Target, a DUF7344 domain-containing protein from Halobacteriales: MSQTTSRTTDDGRTVIDLSADERHELLAAQRRRVALAVLAERAAPTELDDLARAVAAREGEDPPAEAVERLAVSLHHVHLPRMDELGVVDYDPSANRVDTVRALATA

Starting binder, a nanobody (VHH): QLQLVESGGGLVQAGGSLRLSCTASGSTYLMGWFRQGPGKEREFVAVISWRSGLTYYVDSVKGRFTISRDNAKNTLYLQMNSLKSEDTAVYYCAALDPDSDFRPSYWGKGTRVTVSS

Predicted starting complex, target first:
């Protein structure tokens, strides 16, 4: 399904090589760009609700609980599954948990 | 254009169970349940993806409520078990619009659930 190859750097970091089309698809949504930045700053695993709160805080000041819930819904149903299909994350939807995040090769 | 009709509300004793239904007039991507308790704002309960069946619940109902759907009947369900007095509310079926950041874009008229002690 995924045709993307991941690699391990000298310092043990996992990096993924995406095609130009895959990179464009991944980064087209601002929410995915913000989610990647949040995930890069945190050690895996990351719980969905924690991710949603952190992304919501980046997207707006003092987000209301309703906005955080909608963001969790969108991450769970759309963005994390798409990022998983591209091989950028390993998302477990039954556990609501991101298990692995891979850094993108240089932009 | 999308019409949503809830049914199944009623009076039930604490600890009891109730099953809500919502019939939709057309296709949707993501459907869910919201509720409004006395003197409270409407709050999220659960959603389900129409194609995949993937679900998401508010913490207060996890393990007690189960959202499901029957694609052939265009019907959304909410099985509510181990009901508590704080579950007393008008329950609304909603269709969530990905183009509006998953804001509910269509609502049913609601069905009342009363949980007595």
């Amino acid at each position: 399904m995924s045709q993307t190859t991941s690699r391990t750097t000298d310092d043990g970091r996992t990096v993924i090589d995406l095609s130009a089309d895959e990179r464009h698809e991944l980064l087209a949504a601002q929410r995915r760009r913000v989610a990647l930045a949040v995930l890069a700053e945190r050690a895996a695993p990351t719980e969905l609700d924690d991710l949603a709160r952190a992304v919501a805080a980046r997207e707006g000041e003092d987000p209301p609980a309703e906005a955080v819930e909608r963001l969790a819904v969108s991450l769970h149903h759309v963005h994390l599954p798409r990022m998983d299909e591209l091989g950028v994350v390993d998302y477990d939807p039954s556990a609501n948990r991101v298990d692995t995040v891979r850094a993108l090769a240089t932009a | 254009q999308l019409q949503l009709v809830e049914s199944g509300g009623g009076l039930v004793q604490a600890g009891g169970s109730l099953r809500l239904s919502c019939t939709a007039s057309g296709s949707t991507y993501l459907m869910g349940w919201f509720r409004q308790g006395p003197g409270k704002e409407r709050e999220f309960v659960a959603v389900i993806s129409w194609r995949s069946g993937l679900t998401y619940y508010v913490d207060s109902v996890k393990g007690r409520f189960t959202i499901s759907r029957d694609n052939a009947k265009n019907t959304l369900y909410l099985q509510m078990n181990s009901l508590k007095s704080e579950d007393t509310a008008v329950y609304y079926c909603a269709a969530l619009d990905p183009d509006s950041d998953f804001r509910p874009s269509y609502w049913g008229k609601g069905t009342r659930v009363t949980v007595s002690s």

The site is largely helical. Target residues A72, V73, S74, H76, H77 and V78 form a patch of small side chains and histidine rings, bordered by L48, the loop residue P93 and the charged R31, D49, E69 and R70. The binder covers it with L30, F44, V47, L54, Y56 and F102, and brings D101 and R103 to its positively charged edge.

Numbering runs sequentially along each chain and follows no antibody scheme. All structures and outcomes here express a computational model's view of the interface, and none is a laboratory measurement. Each step changes the parent, meaning the best binder so far, and is compared with it.

## Step 1: V47->K and L54->T

Together, V47->K and L54->T are predicted to be very harmful. In the parent, V47 rests on target V73 and H77, and L54 on target H76, H77 and P93. The variant has no reliable placement on the target. A charge in a nonpolar contact and a shorter side chain at 54 could each be responsible.

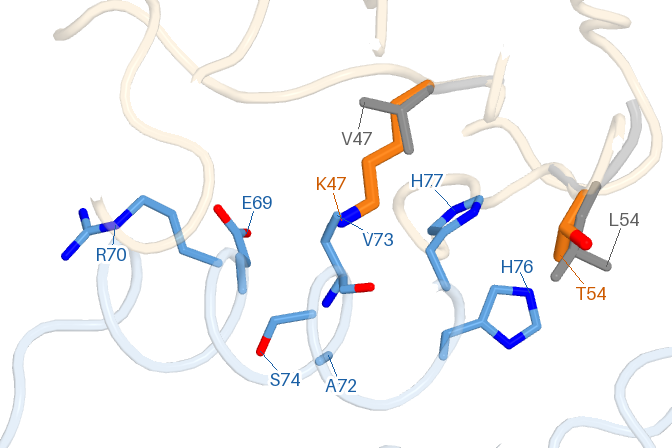
V47->K and L54->T overlaid on the parent's pose near target V73, H76 and H77, with old side chains gray, new ones orange and target residues blue. Each close-up shows one of several predicted models, with close polar atoms joined by dashes; the text goes by what most predictions agree on, which may be fewer bonds.

## Step 2: R103->D

R103->D is predicted to be severely damaging. Binder R103 lies against target R70 despite their shared positive charge, so aspartate might seem a better partner. Yet the model cannot settle on a complex, suggesting that packing by the long arginine matters more than the repulsion.

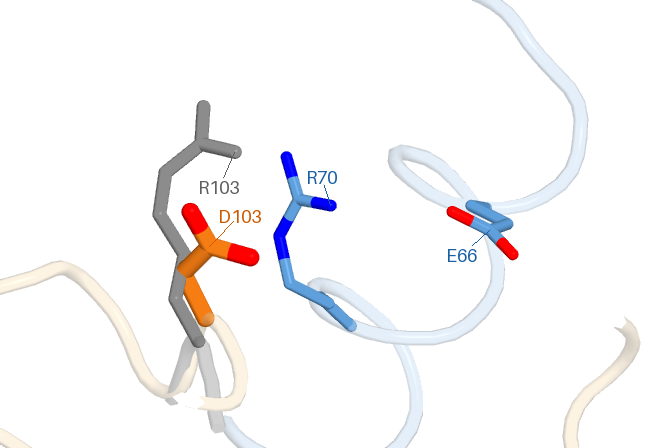
R103->D with target E66 and R70.

## Step 3: L54->Y

The change L54->Y is predicted to do considerable harm. The leucine fits against target H76, H77 and P93, whereas the tyrosine variant has no dependable pose. A large, rigid ring may not fit that space.

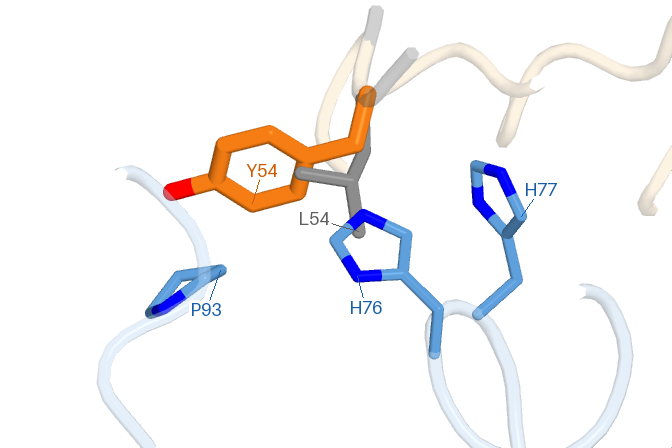
L54->Y beside target H76, H77 and P93.

## Step 4: R103->G

R103->G is predicted to be highly damaging. Glycine removes both the like charge near target R70 and the packing against it, and the binder's position becomes uncertain. As in step 2, relieving the repulsion does not appear to repay the lost side chain.

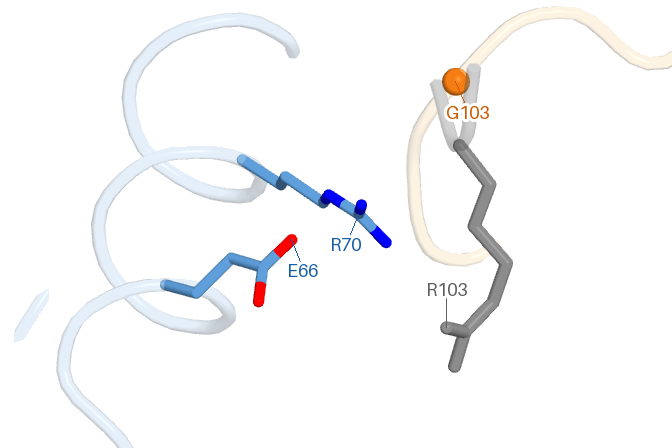
R103->G near target E66 and R70.

## Step 5: D101->G

For D101->G, the predicted effect is very harmful. Binder D101 forms a salt bridge with target R31 and a backbone hydrogen bond to target R70. No credible complex emerges with glycine, which lacks the charge and may also loosen the loop.

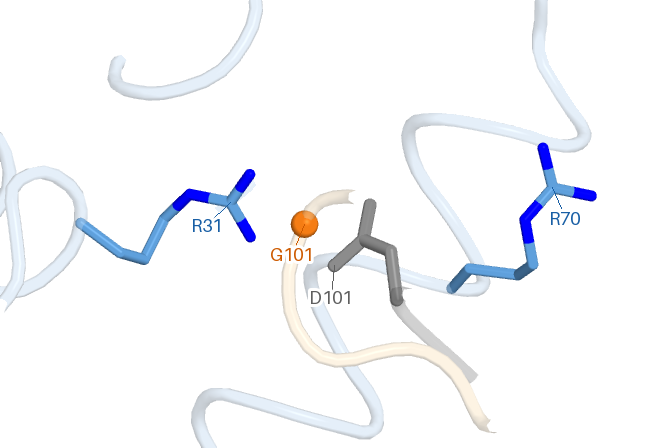
D101->G with target R31 and R70.

## Step 6: L30->A and R103->D

Combining L30->A with R103->D is predicted to be severely damaging. Both changes shorten side chains that touch the target, at H77 and R70 respectively, and the new contacts cannot be assigned. Since R103->D does great harm alone, the alanine's effect is unknown.

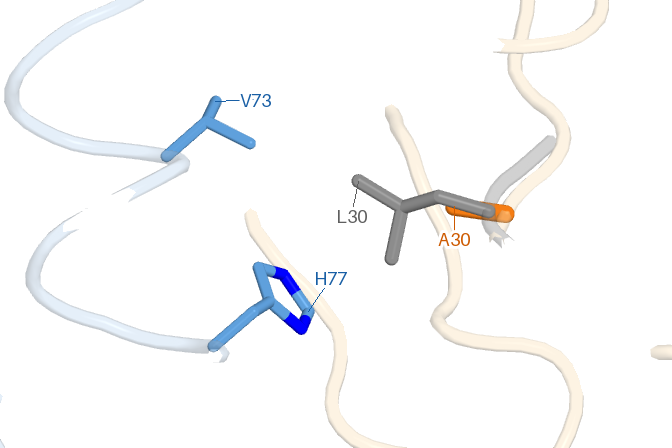
L30->A overlaid on the parent's pose, with target V73 and H77.

## Step 7: Y56->H

Y56->H is predicted to be strongly harmful. The tyrosine touches target L48, A72, V73 and H76 and hydrogen bonds to target D49. The histidine variant cannot be placed with confidence, probably because a smaller, more polar ring cannot supply both the packing and the reach.

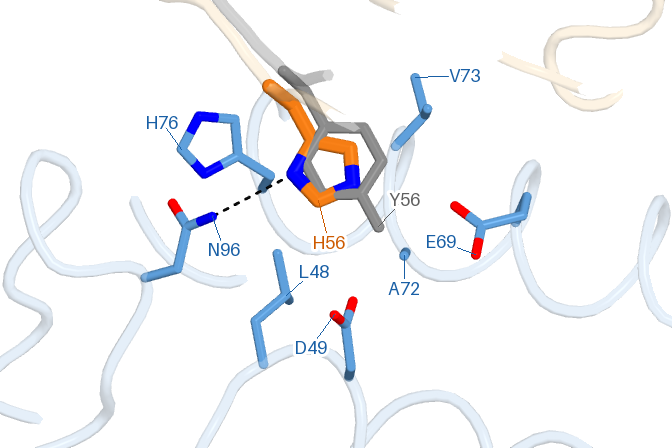
Y56->H among target L48, D49, A72, V73 and H76.

## Step 8: Y56->Q

Heavy damage is predicted for Y56->Q. Glutamine can form hydrogen bonds but has no flat ring to lay against target L48, A72, V73 and H76, which may explain why no clear pose results. The starting design remains the parent.

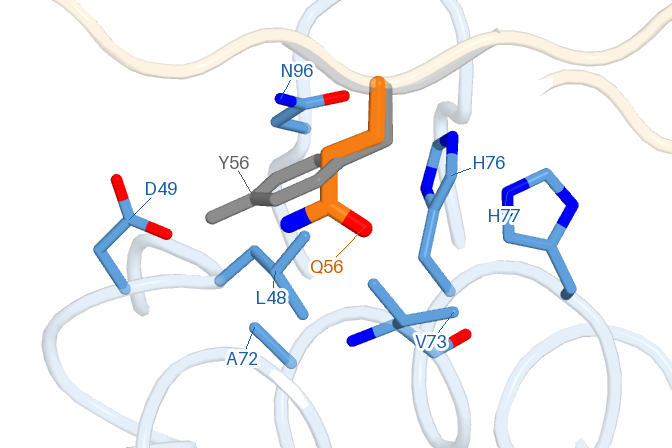
Y56->Q overlaid on the parent's pose, near target L48, D49, A72, V73 and H76.

## Step 9: S52->D and D99->E

The pair S52->D and D99->E is predicted to be helpful. Neither position touches the target consistently, before or after, so the contacts do not explain the gain, and neither change can be credited alone. Both are carried forward in the new parent.

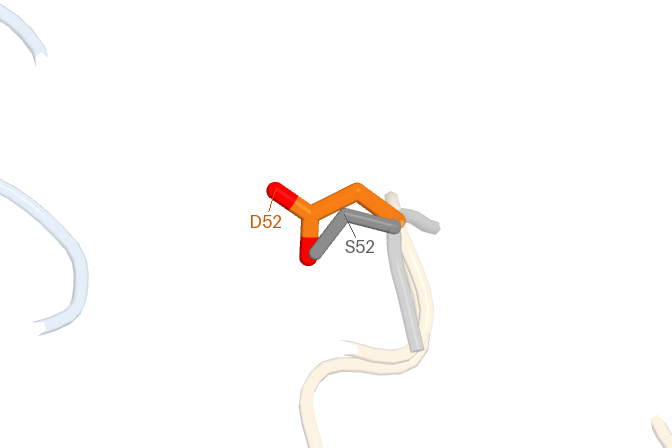
S52->D, with no target residue near enough to be drawn.

## Step 10: Y29->S and D101->G

Y29->S with D101->G is predicted to be very damaging. Binder Y29 only grazes target H77 and V78, and serine makes no lasting contact. Binder G101 keeps the backbone hydrogen bond to target R70 but loses the salt bridge to target R31, and the binder shifts. Step 5 suggests that the glycine could be sufficient to cause the harm.

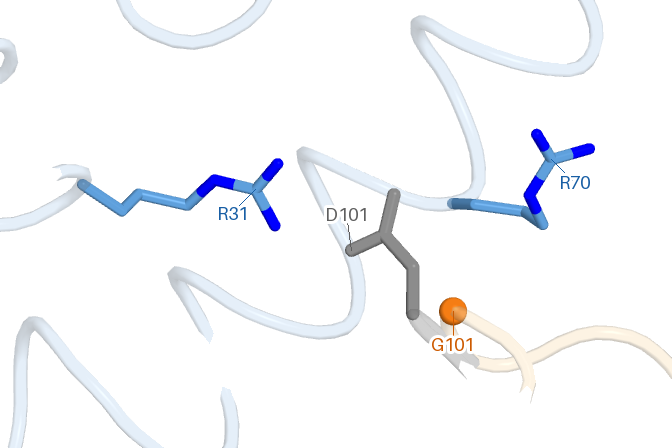
D101->G beside target R31 and R70.

## Step 11: S49->T

S49->T is predicted to be highly harmful. The serine just brushes target H77, yet one added methyl group leaves the complex poorly defined. So light a contact hardly explains the loss, though there may be no room here for a branched side chain.

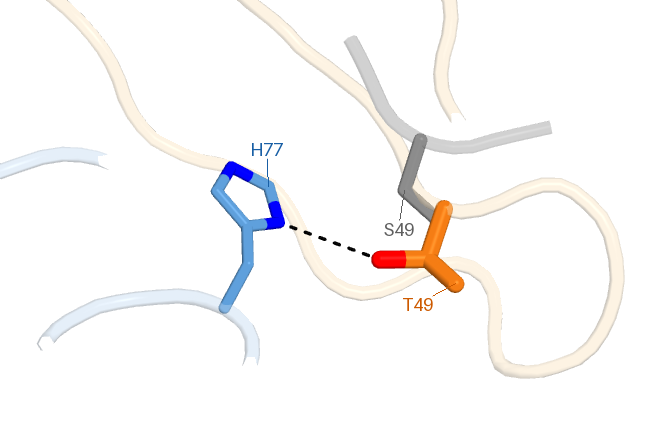
S49->T next to target H77.

## Step 12: Y56->Q

Repeated on the current parent, Y56->Q is again predicted to be severely damaging. The tyrosine's packing and its hydrogen bond to target D49 give way to an uncertain pose. The changes at binder 52 and 99 do not compensate.

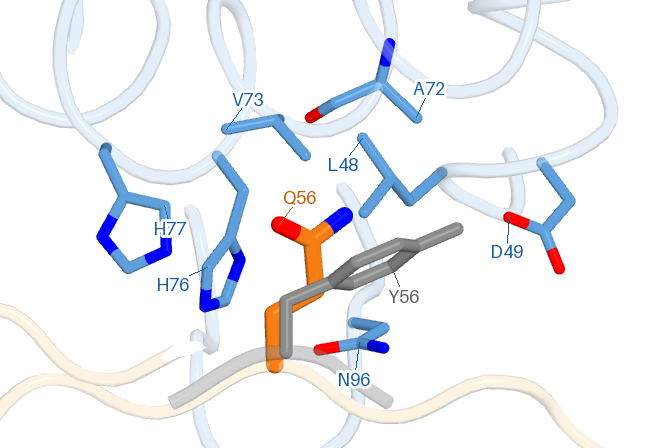
Y56->Q among target L48, D49, A72, V73 and H76.

## Step 13: F102->T

The prediction for F102->T is one of substantial harm. The phenylalanine covers target V73, S74 and V78, and without it the binder finds no convincing position. Threonine is probably too small and polar to cover the two valines.

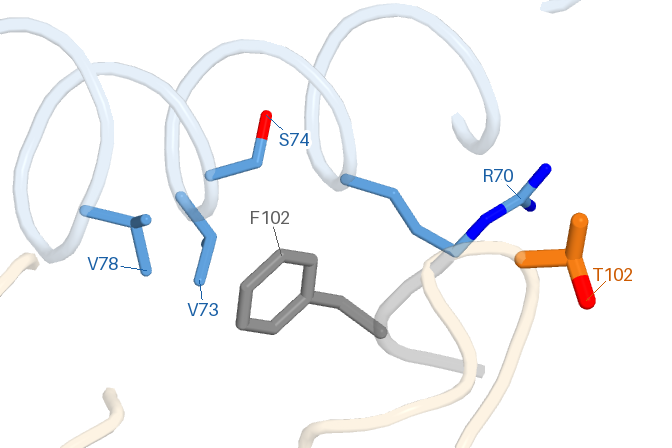
F102->T overlaid on the parent's pose, with target R70, V73, S74 and V78.

## Step 14: L54->T

Made alone, L54->T is predicted to be very harmful. The leucine's contacts with target H76, H77 and P93 are replaced by no trustworthy arrangement, even without the lysine of step 1. With tyrosine also damaging, the position seems to suit a medium-sized aliphatic side chain.

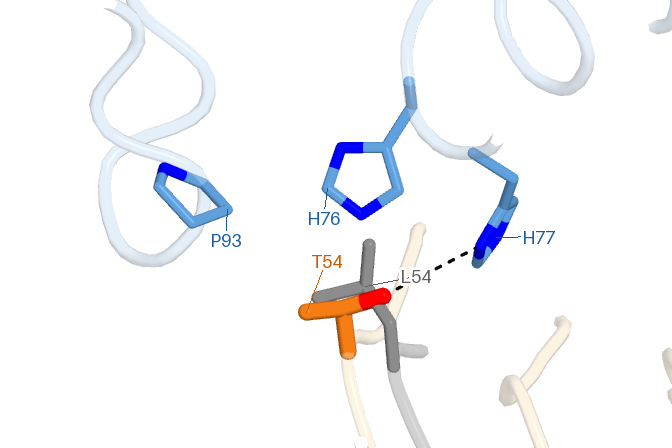
L54->T beside target H76, H77 and P93.

## Step 15: L30->F

L30->F is predicted to be advantageous. Leucine and phenylalanine both lie against target H77, so the gain brings no new partner. An aromatic ring plausibly offers the histidine a broader, flatter surface. This variant becomes the parent, carrying F30 along with D52 and E99.

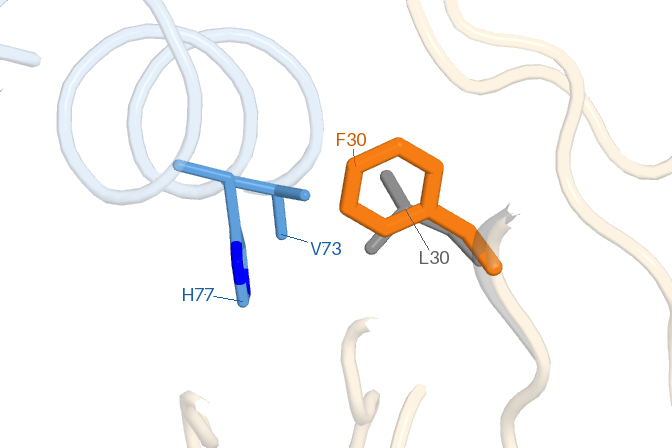
L30->F with target V73 and H77.

## Step 16: Y56->S

Y56->S is predicted to be strongly damaging. Serine touches target H76 and H77 and hydrogen bonds to the latter, but gives up target L48, A72 and V73 and the bond to D49. The new polar contact apparently cannot replace what the tyrosine spans.

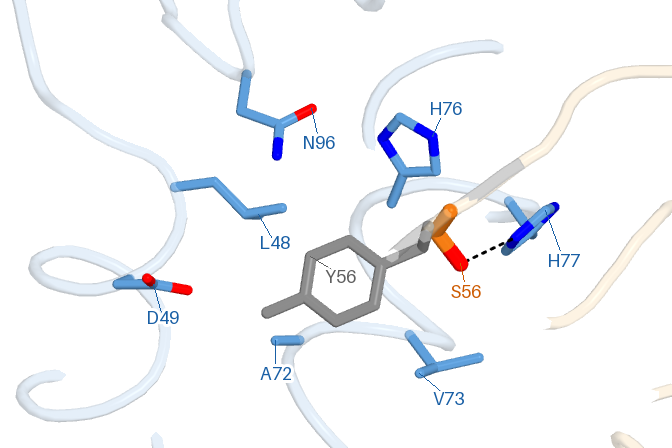
Y56->S among target L48, D49, A72, V73, H76 and H77.

## Step 17: S49->L and T55->H

Jointly, S49->L and T55->H are predicted to do serious harm. In the parent, S49 skims target H77 and T55 makes a backbone hydrogen bond to target H76, while the variant's contacts are unresolved. Crowding at 49 would agree with step 11, but the histidine may also contribute.

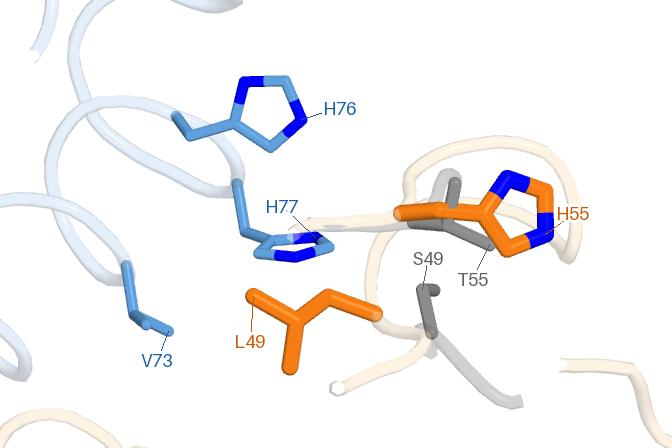
S49->L and T55->H overlaid on the parent's pose, with target V73, H76 and H77.

## Step 18: L54->Q and D101->W

L54->Q plus D101->W is predicted to be highly damaging. Glutamine puts a polar group where leucine meets target H76 and H77, and tryptophan puts bulk in place of the charge paired with target R31. No firm pose is found, and either change could account for that.

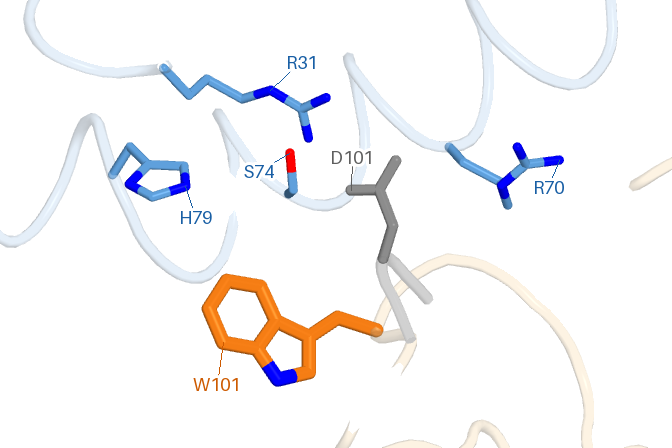
D101->W overlaid on the parent's pose, near target R31, R70, S74 and H79.

## Step 19: F30->L and R103->D

The combination of F30->L and R103->D is predicted to be very harmful. Binder L30 still touches target H77, D103 forms a salt bridge with target R70, and binder Y29 gains a hydrogen bond to the backbone of target H77. However, binder D101 loses its backbone hydrogen bond to target R70. Steps 2 and 15 suggest that both changes carry a cost, which the new charge pair does not offset.

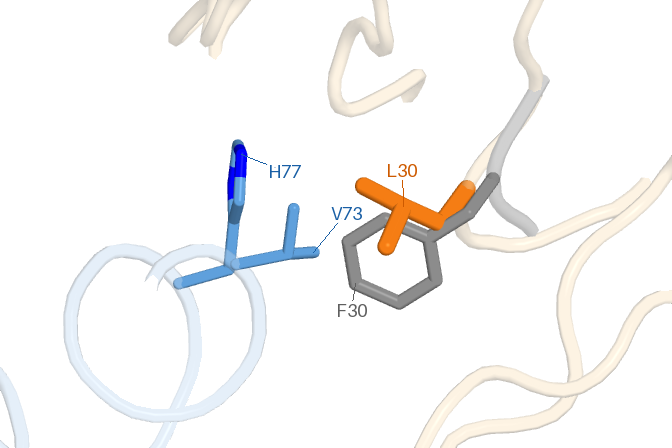
F30->L with target V73 and H77.

## The resulting design

The best design is the parent from step 15: QLQLVESGGGLVQAGGSLRLSCTASGSTYFMGWFRQGPGKEREFVAVISWRDGLTYYVDSVKGRFTISRDNAKNTLYLQMNSLKSEDTAVYYCAALDPESDFRPSYWGKGTRVTVSS

It carries L30->F, S52->D and D99->E, which together are predicted to be highly advantageous relative to the start. Confidence in its modelled interface is moderate.

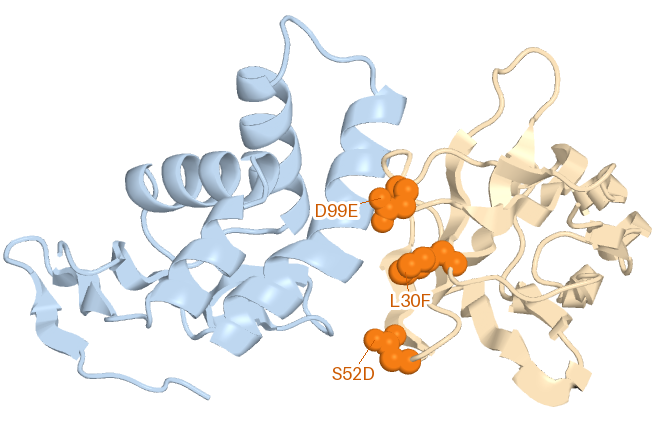
The whole final complex, with the target pale blue, the binder pale orange and side chains that differ from the start as orange spheres.

## What the target wants

The predictions favor aromatic and aliphatic cover over the target's helical patch from A72 to V78. On the binder, that means tyrosine at 56 to combine packing with a hydrogen bond to target D49, phenylalanine at 102 over target V73 and V78, phenylalanine at 30 against target H77, and leucine at 54 beside both histidines. Binder F44, V47 and T55 complete the interface, though none is tested alone.

At the charged edge, the predictions favor binder D101 opposite target R31, and binder R103 against target R70 despite the like charge. Binder D52 and E99 are favored as a pair, for reasons the contacts do not reveal.

They disfavor smaller polar residues at binder 56 and 102, threonine or tyrosine at 54, enlarging S49, removing the acid at 101, and trading R103 for glycine or aspartate. In these models, a new hydrogen bond or salt bridge does not make up for lost packing.